# Nanobody mutations against an HTH cro/C1-type domain-containing protein

Target, an HTH cro/C1-type domain-containing protein: MPDAEKELETVTSEIEAGIKAALVKHNISQAELSYLINENRPQITQAIKGYPGKRFVLIRKKIYQELNMN

Starting nanobody, numbered sequentially along the chain: QVQLVESGGGLVQPGGSLRLSCAASGSTDSIYLMGWYRQAPGKQRELVAHISRAGTTDYADSVKGRFTISRDNAKNTVYLQMNSLKPEDTAVYYCNEGRLSPTDDSGPPTIIVISWGQGTQVTVSS

In silico complex, binder last:
Amino acid sequence: MPDAEKELETVTSEIEAGIKAALVKHNISQAELSYLINENRPQITQAIKGYPGKRFVLIRKKIYQELNMN
Amino acid sequence: QVQLVESGGGLVQPGGSLRLSCAASGSTDSIYLMGWYRQAPGKQRELVAHISRAGTTDYADSVKGRFTISRDNAKNTVYLQMNSLKPEDTAVYYCNEGRLSPTDDSGPPTIIVISWGQGTQVTVSS
């Protein structure tokens, strides 16, 4: 596995772990998050997993704001 | 525990405008929704608008297009800009903080109000 792929896996794993820990901290389900940030569940799941692209960056920004992770 | 302090109510003519403010203090990290309810004499308290920390808004049908809720997370303050006011908007307006009920089924979650402000009177009269 090339070093860049290992680094990508590390960063995306850290994104997912951080958001999931924040959801537990606030006792917020992904269903509640869906309403709080006005995004559907499949796209939230993909954003949490660190999917690339402008849309998922924008979804993660809303997650960080809602969960006070900034 | 969260303290909510409202301001900006008053007397205004029909077609006029008012801006309500509500500052939250205390355990503000636990605030997920801030919003406004109103209660006219002899009527039940009803939702006017709410806004999440991410800026997602919802409005009662009777105020859509006339009222705008906004939120400054750094100041823990919510605002309600009320335009094109009508006599039927006359009520005591209550700031609140709340959350959504936990759910993982297909139904929409309900709002649970945790704290209320003391209320501010808005009167729309000729």

All structures and binding changes here are computed, and none is measured in the laboratory.

## p.Ser52Ala/p.Ala54Val

How do these CDR2 mutations compare with the starting design?

Prediction: The pair is computed to be strongly unfavorable. No reliable binding arrangement emerges. Binder Ser52 normally hydrogen-bonds to target Glu66 and the Leu36 backbone, while binder Ala54 nestles against target Ile37 and Lys62. Losing the hydroxyl or adding bulk could be responsible. The starting design remains the incumbent.

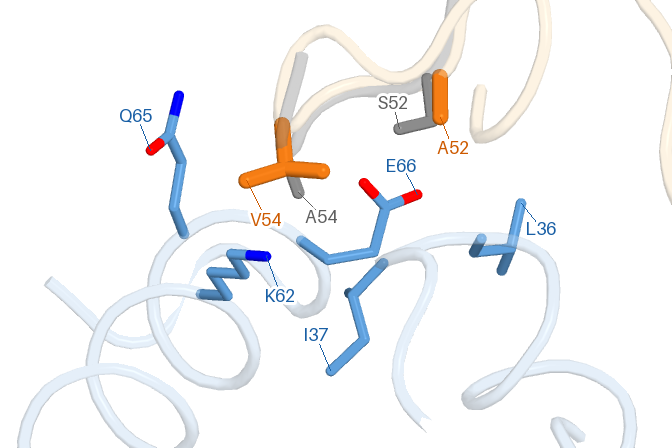
Mutations p.Ser52Ala/p.Ala54Val near target Leu36, Lys62 and Glu66, with old side chains gray, new ones orange and target residues blue. Here and below, any dashes link polar atoms that lie close in one sampled model; the discussion ignores those that don't recur across predictions.

## p.Leu33Tyr

What does an aromatic ring do at this CDR1 position?

Prediction: It is computed to be neutral. Tyrosine rests against target Leu36 just as leucine does, suggesting that either supplies enough nonpolar surface. Leucine stays.

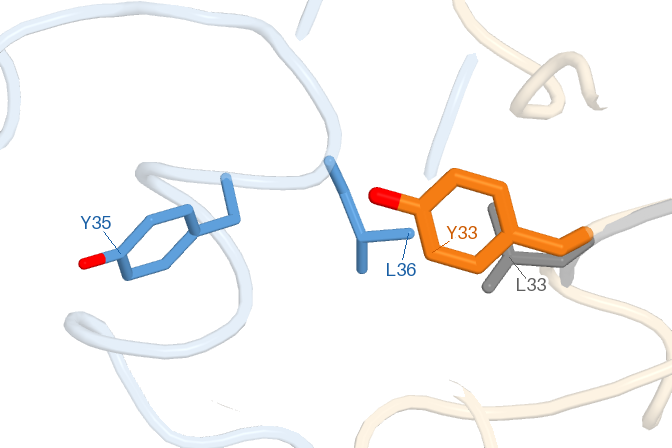
Mutation p.Leu33Tyr beside target Tyr35 and Leu36.

## p.Tyr32His

How does a smaller ring fare in CDR1?

Prediction: Histidine is computed to be strongly favorable. It retains tyrosine's packing on target His26 and Ile28 and a hydrogen bond to His26, then adds packing on Leu36 and Glu66 and hydrogen bonds to Glu66. Its two ring nitrogens probably suit bridging these polar partners, outweighing three hydrogen bonds lost elsewhere. This variant becomes the incumbent.

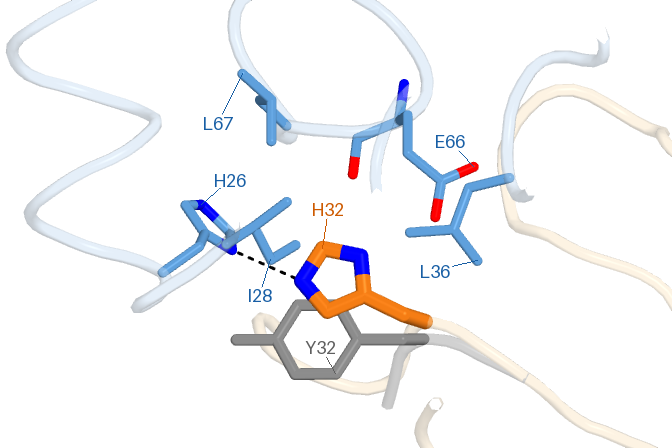
Mutation p.Tyr32His among target His26, Ile28, Leu36 and Glu66.

## p.Asp29Ile/p.Ser52Arg/p.Pro102Val

What follows from one mutation in each CDR?

Prediction: Computed to be strongly unfavorable, this variant is dropped. It has no dependable modelled pose. Binder Asp29 and Pro102 only graze the target in the incumbent, so suspicion falls on bulky arginine replacing the closely bonded Ser52, though that mutation is not isolated.

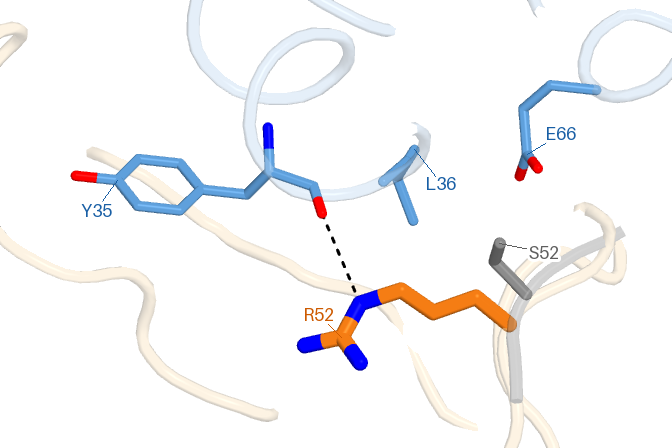
Mutation p.Ser52Arg near target Tyr35, Leu36 and Glu66.

## p.Leu100Pro/p.Pro109Ile

What if CDR3 gains one proline and loses another?

Prediction: The exchange is computed to be favorable. Binder position 100 still lies against target Glu32, Tyr35 and Leu36, and position 109 against Tyr35. Binder His50 now meets Tyr35, and Arg99 gains hydrogen bonds to the target backbone at His26 and Asn27. A better-seated loop may explain the gain. Both mutations join the incumbent.

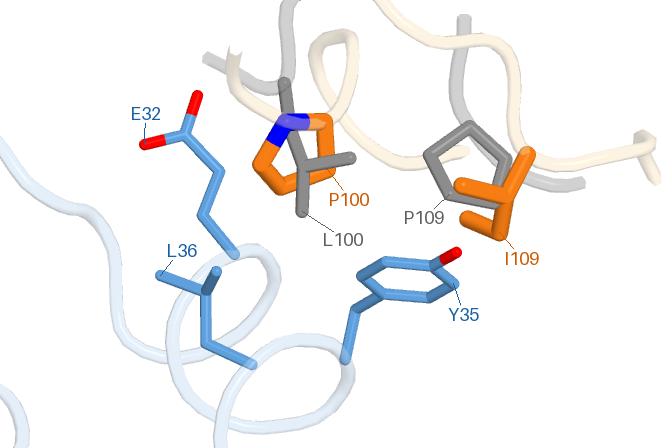
Mutations p.Leu100Pro/p.Pro109Ile against target Glu32, Tyr35 and Leu36.

## p.Ser30Asn

Does a longer polar side chain matter here in CDR1?

Prediction: The computed effect is negligible. Asparagine packs against and hydrogen-bonds to target His26, which serine only brushes, but binder Arg99 loses its bond to that residue's backbone. The changes may cancel, and serine stays.

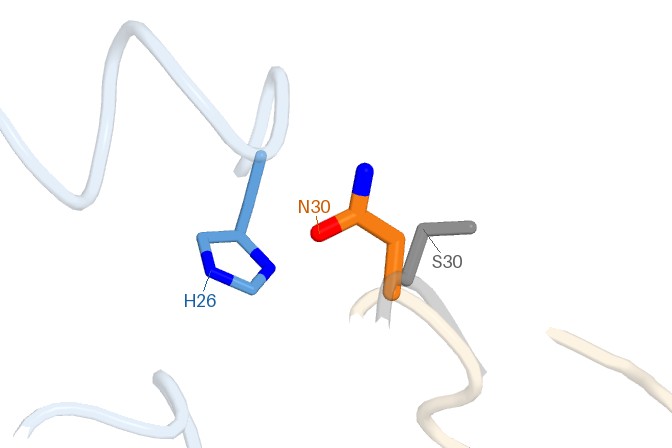
Mutation p.Ser30Asn beside target His26.

## p.Ser30Asn/p.Arg53Leu

What happens when that asparagine accompanies a CDR2 leucine?

Prediction: Together they are computed to be unfavorable. Leucine preserves the binder's backbone bonds to target Gln65 and Glu66 but loses arginine's hydrogen bonds to Asn68 and the Gln65 backbone. Since p.Ser30Asn alone is neutral, the nonpolar leucine is the likely cause. Neither is kept.

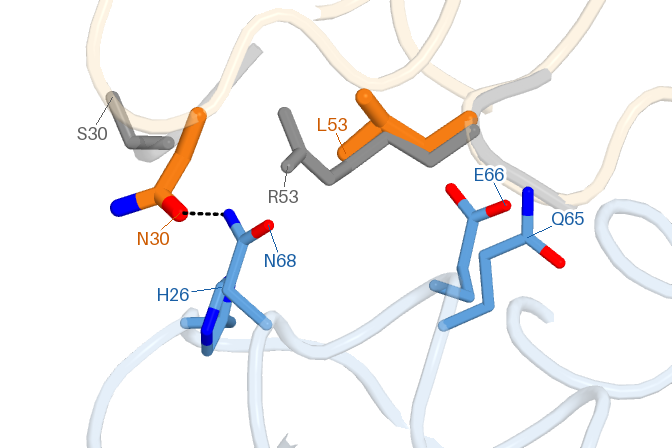
Mutations p.Ser30Asn/p.Arg53Leu near target His26, Gln65, Glu66 and Asn68.

## p.His32Met/p.Ser52Asn/p.Ser101His

How does the incumbent respond to these three replacements?

Prediction: The set is computed to be strongly unfavorable. No convincing complex forms. Binder His32 and Ser52 both hydrogen-bond to target Glu66 in the incumbent, whereas Ser101 hardly reaches the target. Disturbing both Glu66 partners is a plausible cause, and the variant is discarded.

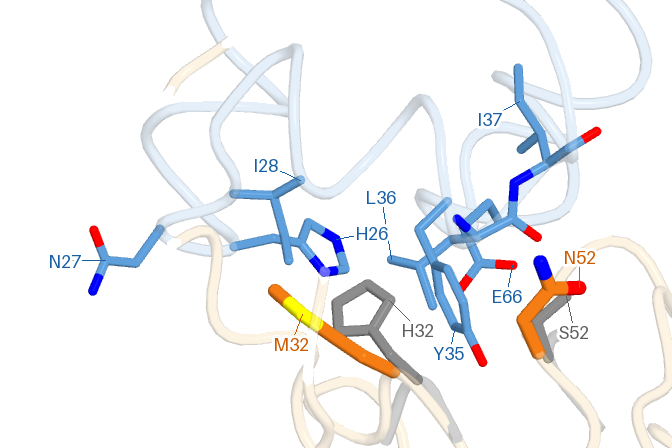
Mutations p.His32Met/p.Ser52Asn, overlaid on the earlier pose, near target His26, Leu36 and Glu66.

## p.Gly98Ala/p.Ser101Arg/p.Pro102Leu

What do three CDR3 mutations change?

Prediction: The computed change is favorable. Where serine and proline only skim target Glu32, binder Arg101 forms a salt bridge and Leu102 a backbone hydrogen bond, using an amide hydrogen that proline lacks. Binder Ile109 also reaches Glu32, while position 98 has no lasting contact before or after. Credit cannot be divided, and all three enter the incumbent.

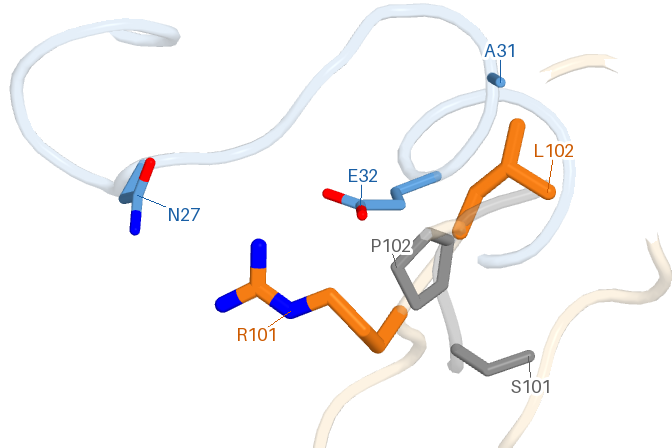
Mutations p.Ser101Arg/p.Pro102Leu near target Asn27, Ala31 and Glu32.

## p.Ser52Leu/p.Arg101Phe/p.Ile109Ala

How do these nonpolar replacements in CDR2 and CDR3 fare?

Prediction: They are computed to be strongly unfavorable. Binder Leu52 packs against target Tyr35 and Leu36 but lacks serine's hydrogen bonds, and neighboring Arg53 loses its backbone bonds to target Gln65 and Glu66. Binder Phe101 and Ala109 largely let go of target Glu32. The added packing apparently cannot offset these losses, so the incumbent stands.

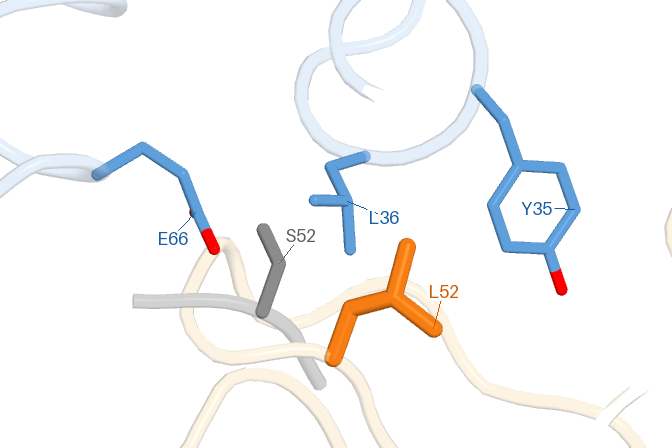
Mutation p.Ser52Leu near target Tyr35, Leu36 and Glu66.

## p.Leu102Ala/p.Ile109Val

What is the effect of trimming two CDR3 side chains?

Prediction: Trimming is computed to be neutral. Binder Ala102 keeps the backbone bond to target Glu32, which needs no long side chain. Binder Val109 leaves Glu32 but still touches Tyr35. The incumbent is retained.

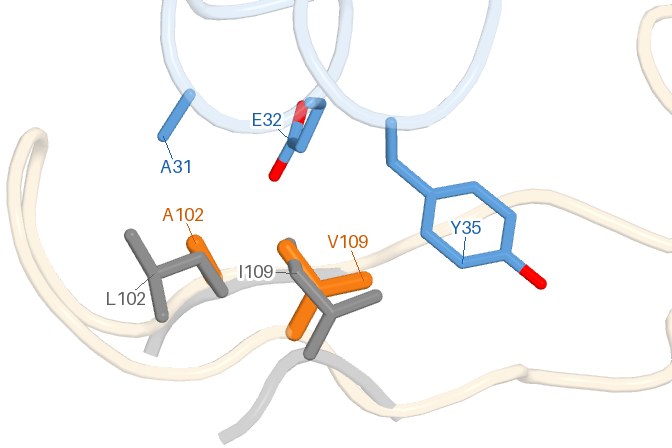
Mutations p.Leu102Ala/p.Ile109Val near target Ala31, Glu32 and Tyr35.

## p.Arg101Lys/p.Ile109Leu

How do two conservative CDR3 mutations compare?

Prediction: Computed binding is essentially unchanged. Lysine loses the salt bridge to target Glu32, leucine reproduces isoleucine's packing, and binder Asp58 gains a hydrogen bond to target Tyr35. The bridge therefore seems dispensable in this setting. Neither mutation is adopted.

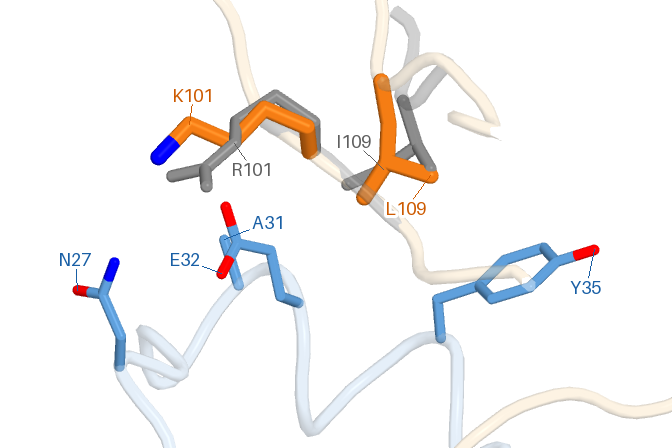
Mutations p.Arg101Lys/p.Ile109Leu near target Glu32 and Tyr35.

## p.Asp29Arg

Does reversing a CDR1 charge matter?

Prediction: The reversal is computed to be neutral. Aspartate's hydrogen bond to target Asn68 disappears and arginine finds no stable partner, while binder Arg53 regains a bond to the target's Gln65 backbone. The lost bond appears expendable, but aspartate stays.

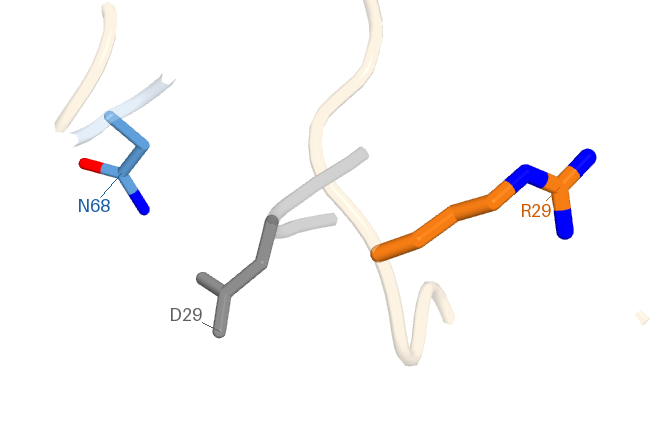
Mutation p.Asp29Arg near target Asn68.

## p.Asp105Ser

What comes of removing a CDR3 charge?

Prediction: No appreciable change is computed. Neither residue stays in contact with the target, which probably explains the indifference. The incumbent remains.

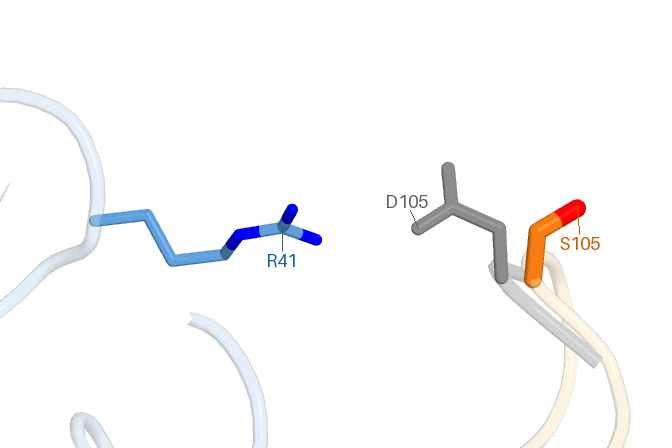
Mutation p.Asp105Ser with target Arg41.

## p.Leu33Pro/p.Asp58Gly

What do proline in CDR1 and glycine in CDR2 do?

Prediction: This pair is computed to be strongly unfavorable. Proline still touches target Leu36, but adjacent binder His32 loses its hold on target His26 and Ile28. Glycine gives up only a faint contact with target Tyr35. Proline may distort CDR1, although glycine could contribute. Both are rejected.

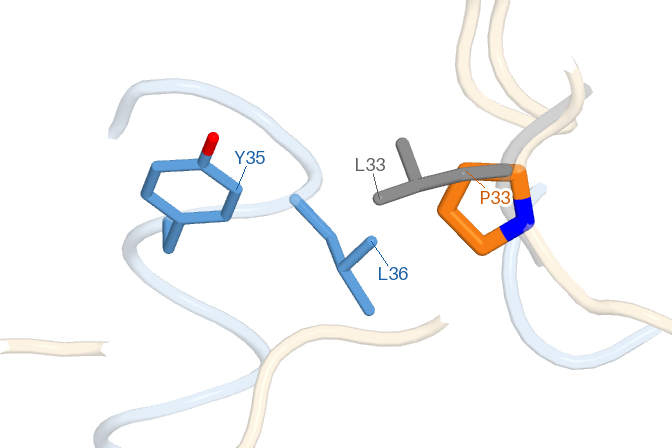
Mutation p.Leu33Pro beside target Tyr35 and Leu36.

## p.Arg53Lys

How does lysine compare with arginine in CDR2?

Prediction: The two are computed to be about equal. Lysine keeps the packing and backbone bond with target Glu66, loses the backbone bond to Gln65, and hydrogen-bonds to Asn68. Unlike leucine, it offers a long chain with a polar tip, which may be what matters. Arginine stays.

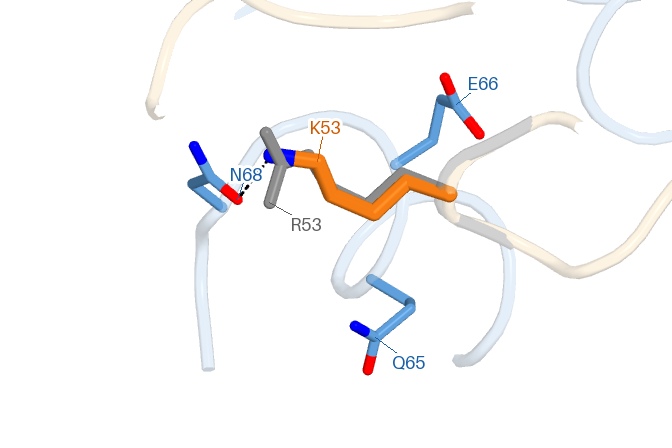
Mutation p.Arg53Lys near target Gln65, Glu66 and Asn68.

## p.Ser30Lys/p.Ala54Gly/p.Asp105Pro

What results from these changes across the three CDRs?

Prediction: The combination is computed to be unfavorable. Binder Lys30 gains contacts with target Lys25 and His26, and position 105 remains uninvolved. Glycine keeps the backbone bond to target Glu66 but loses alanine's packing on Lys62, and binder Arg53 loses its backbone bond to target Gln65. A looser CDR2 is one possible explanation. The incumbent holds.

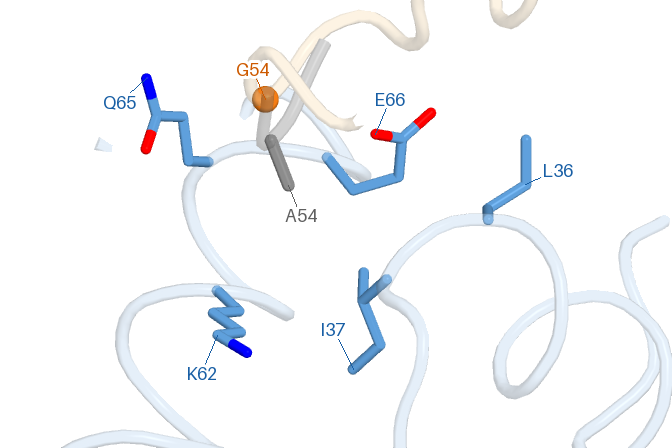
Mutation p.Ala54Gly near target Ile37, Lys62, Gln65 and Glu66.

## What the predictions favor

The best design carries p.Tyr32His/p.Gly98Ala/p.Leu100Pro/p.Ser101Arg/p.Pro102Leu/p.Pro109Ile and is computed to be strongly favorable relative to the start.

Final sequence: QVQLVESGGGLVQPGGSLRLSCAASGSTDSIHLMGWYRQAPGKQRELVAHISRAGTTDYADSVKGRFTISRDNAKNTVYLQMNSLKPEDTAVYYCNEARPRLTDDSGPITIIVISWGQGTQVTVSS

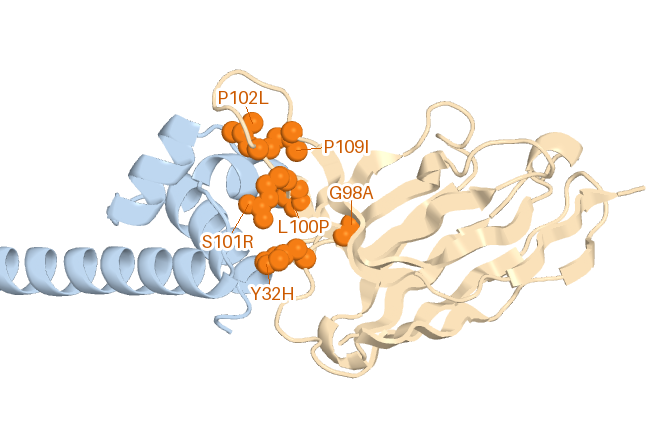
The final complex, with target pale blue, binder pale orange and mutated side chains as orange spheres.

The predictions favor a compact polar core around target His26, Leu36 and Glu66. Binder His32 spans all three and is the one individually isolated gain. Binder Ser52 links the target's Leu36 backbone to Glu66, best accompanied by arginine or lysine at 53 and alanine at 54.

Target Tyr35 and Leu36 suit nonpolar packing from binder leucine or tyrosine at 33, proline at 100 and a branched aliphatic residue at 109. Target Glu32 pairs with binder Arg99, Arg101 and the backbone at 102, though lysine is tolerated at 101 and alanine at 102. Binder positions 29, 30 and 105 accept the single mutations tried.

The predictions argue against leucine at binder position 53 and, on evidence from combined mutations only, against proline at 33 or changing Ala54. Above all, they favor keeping Ser52, since every variant replacing it is computed to be strongly unfavorable, although each also carries other mutations.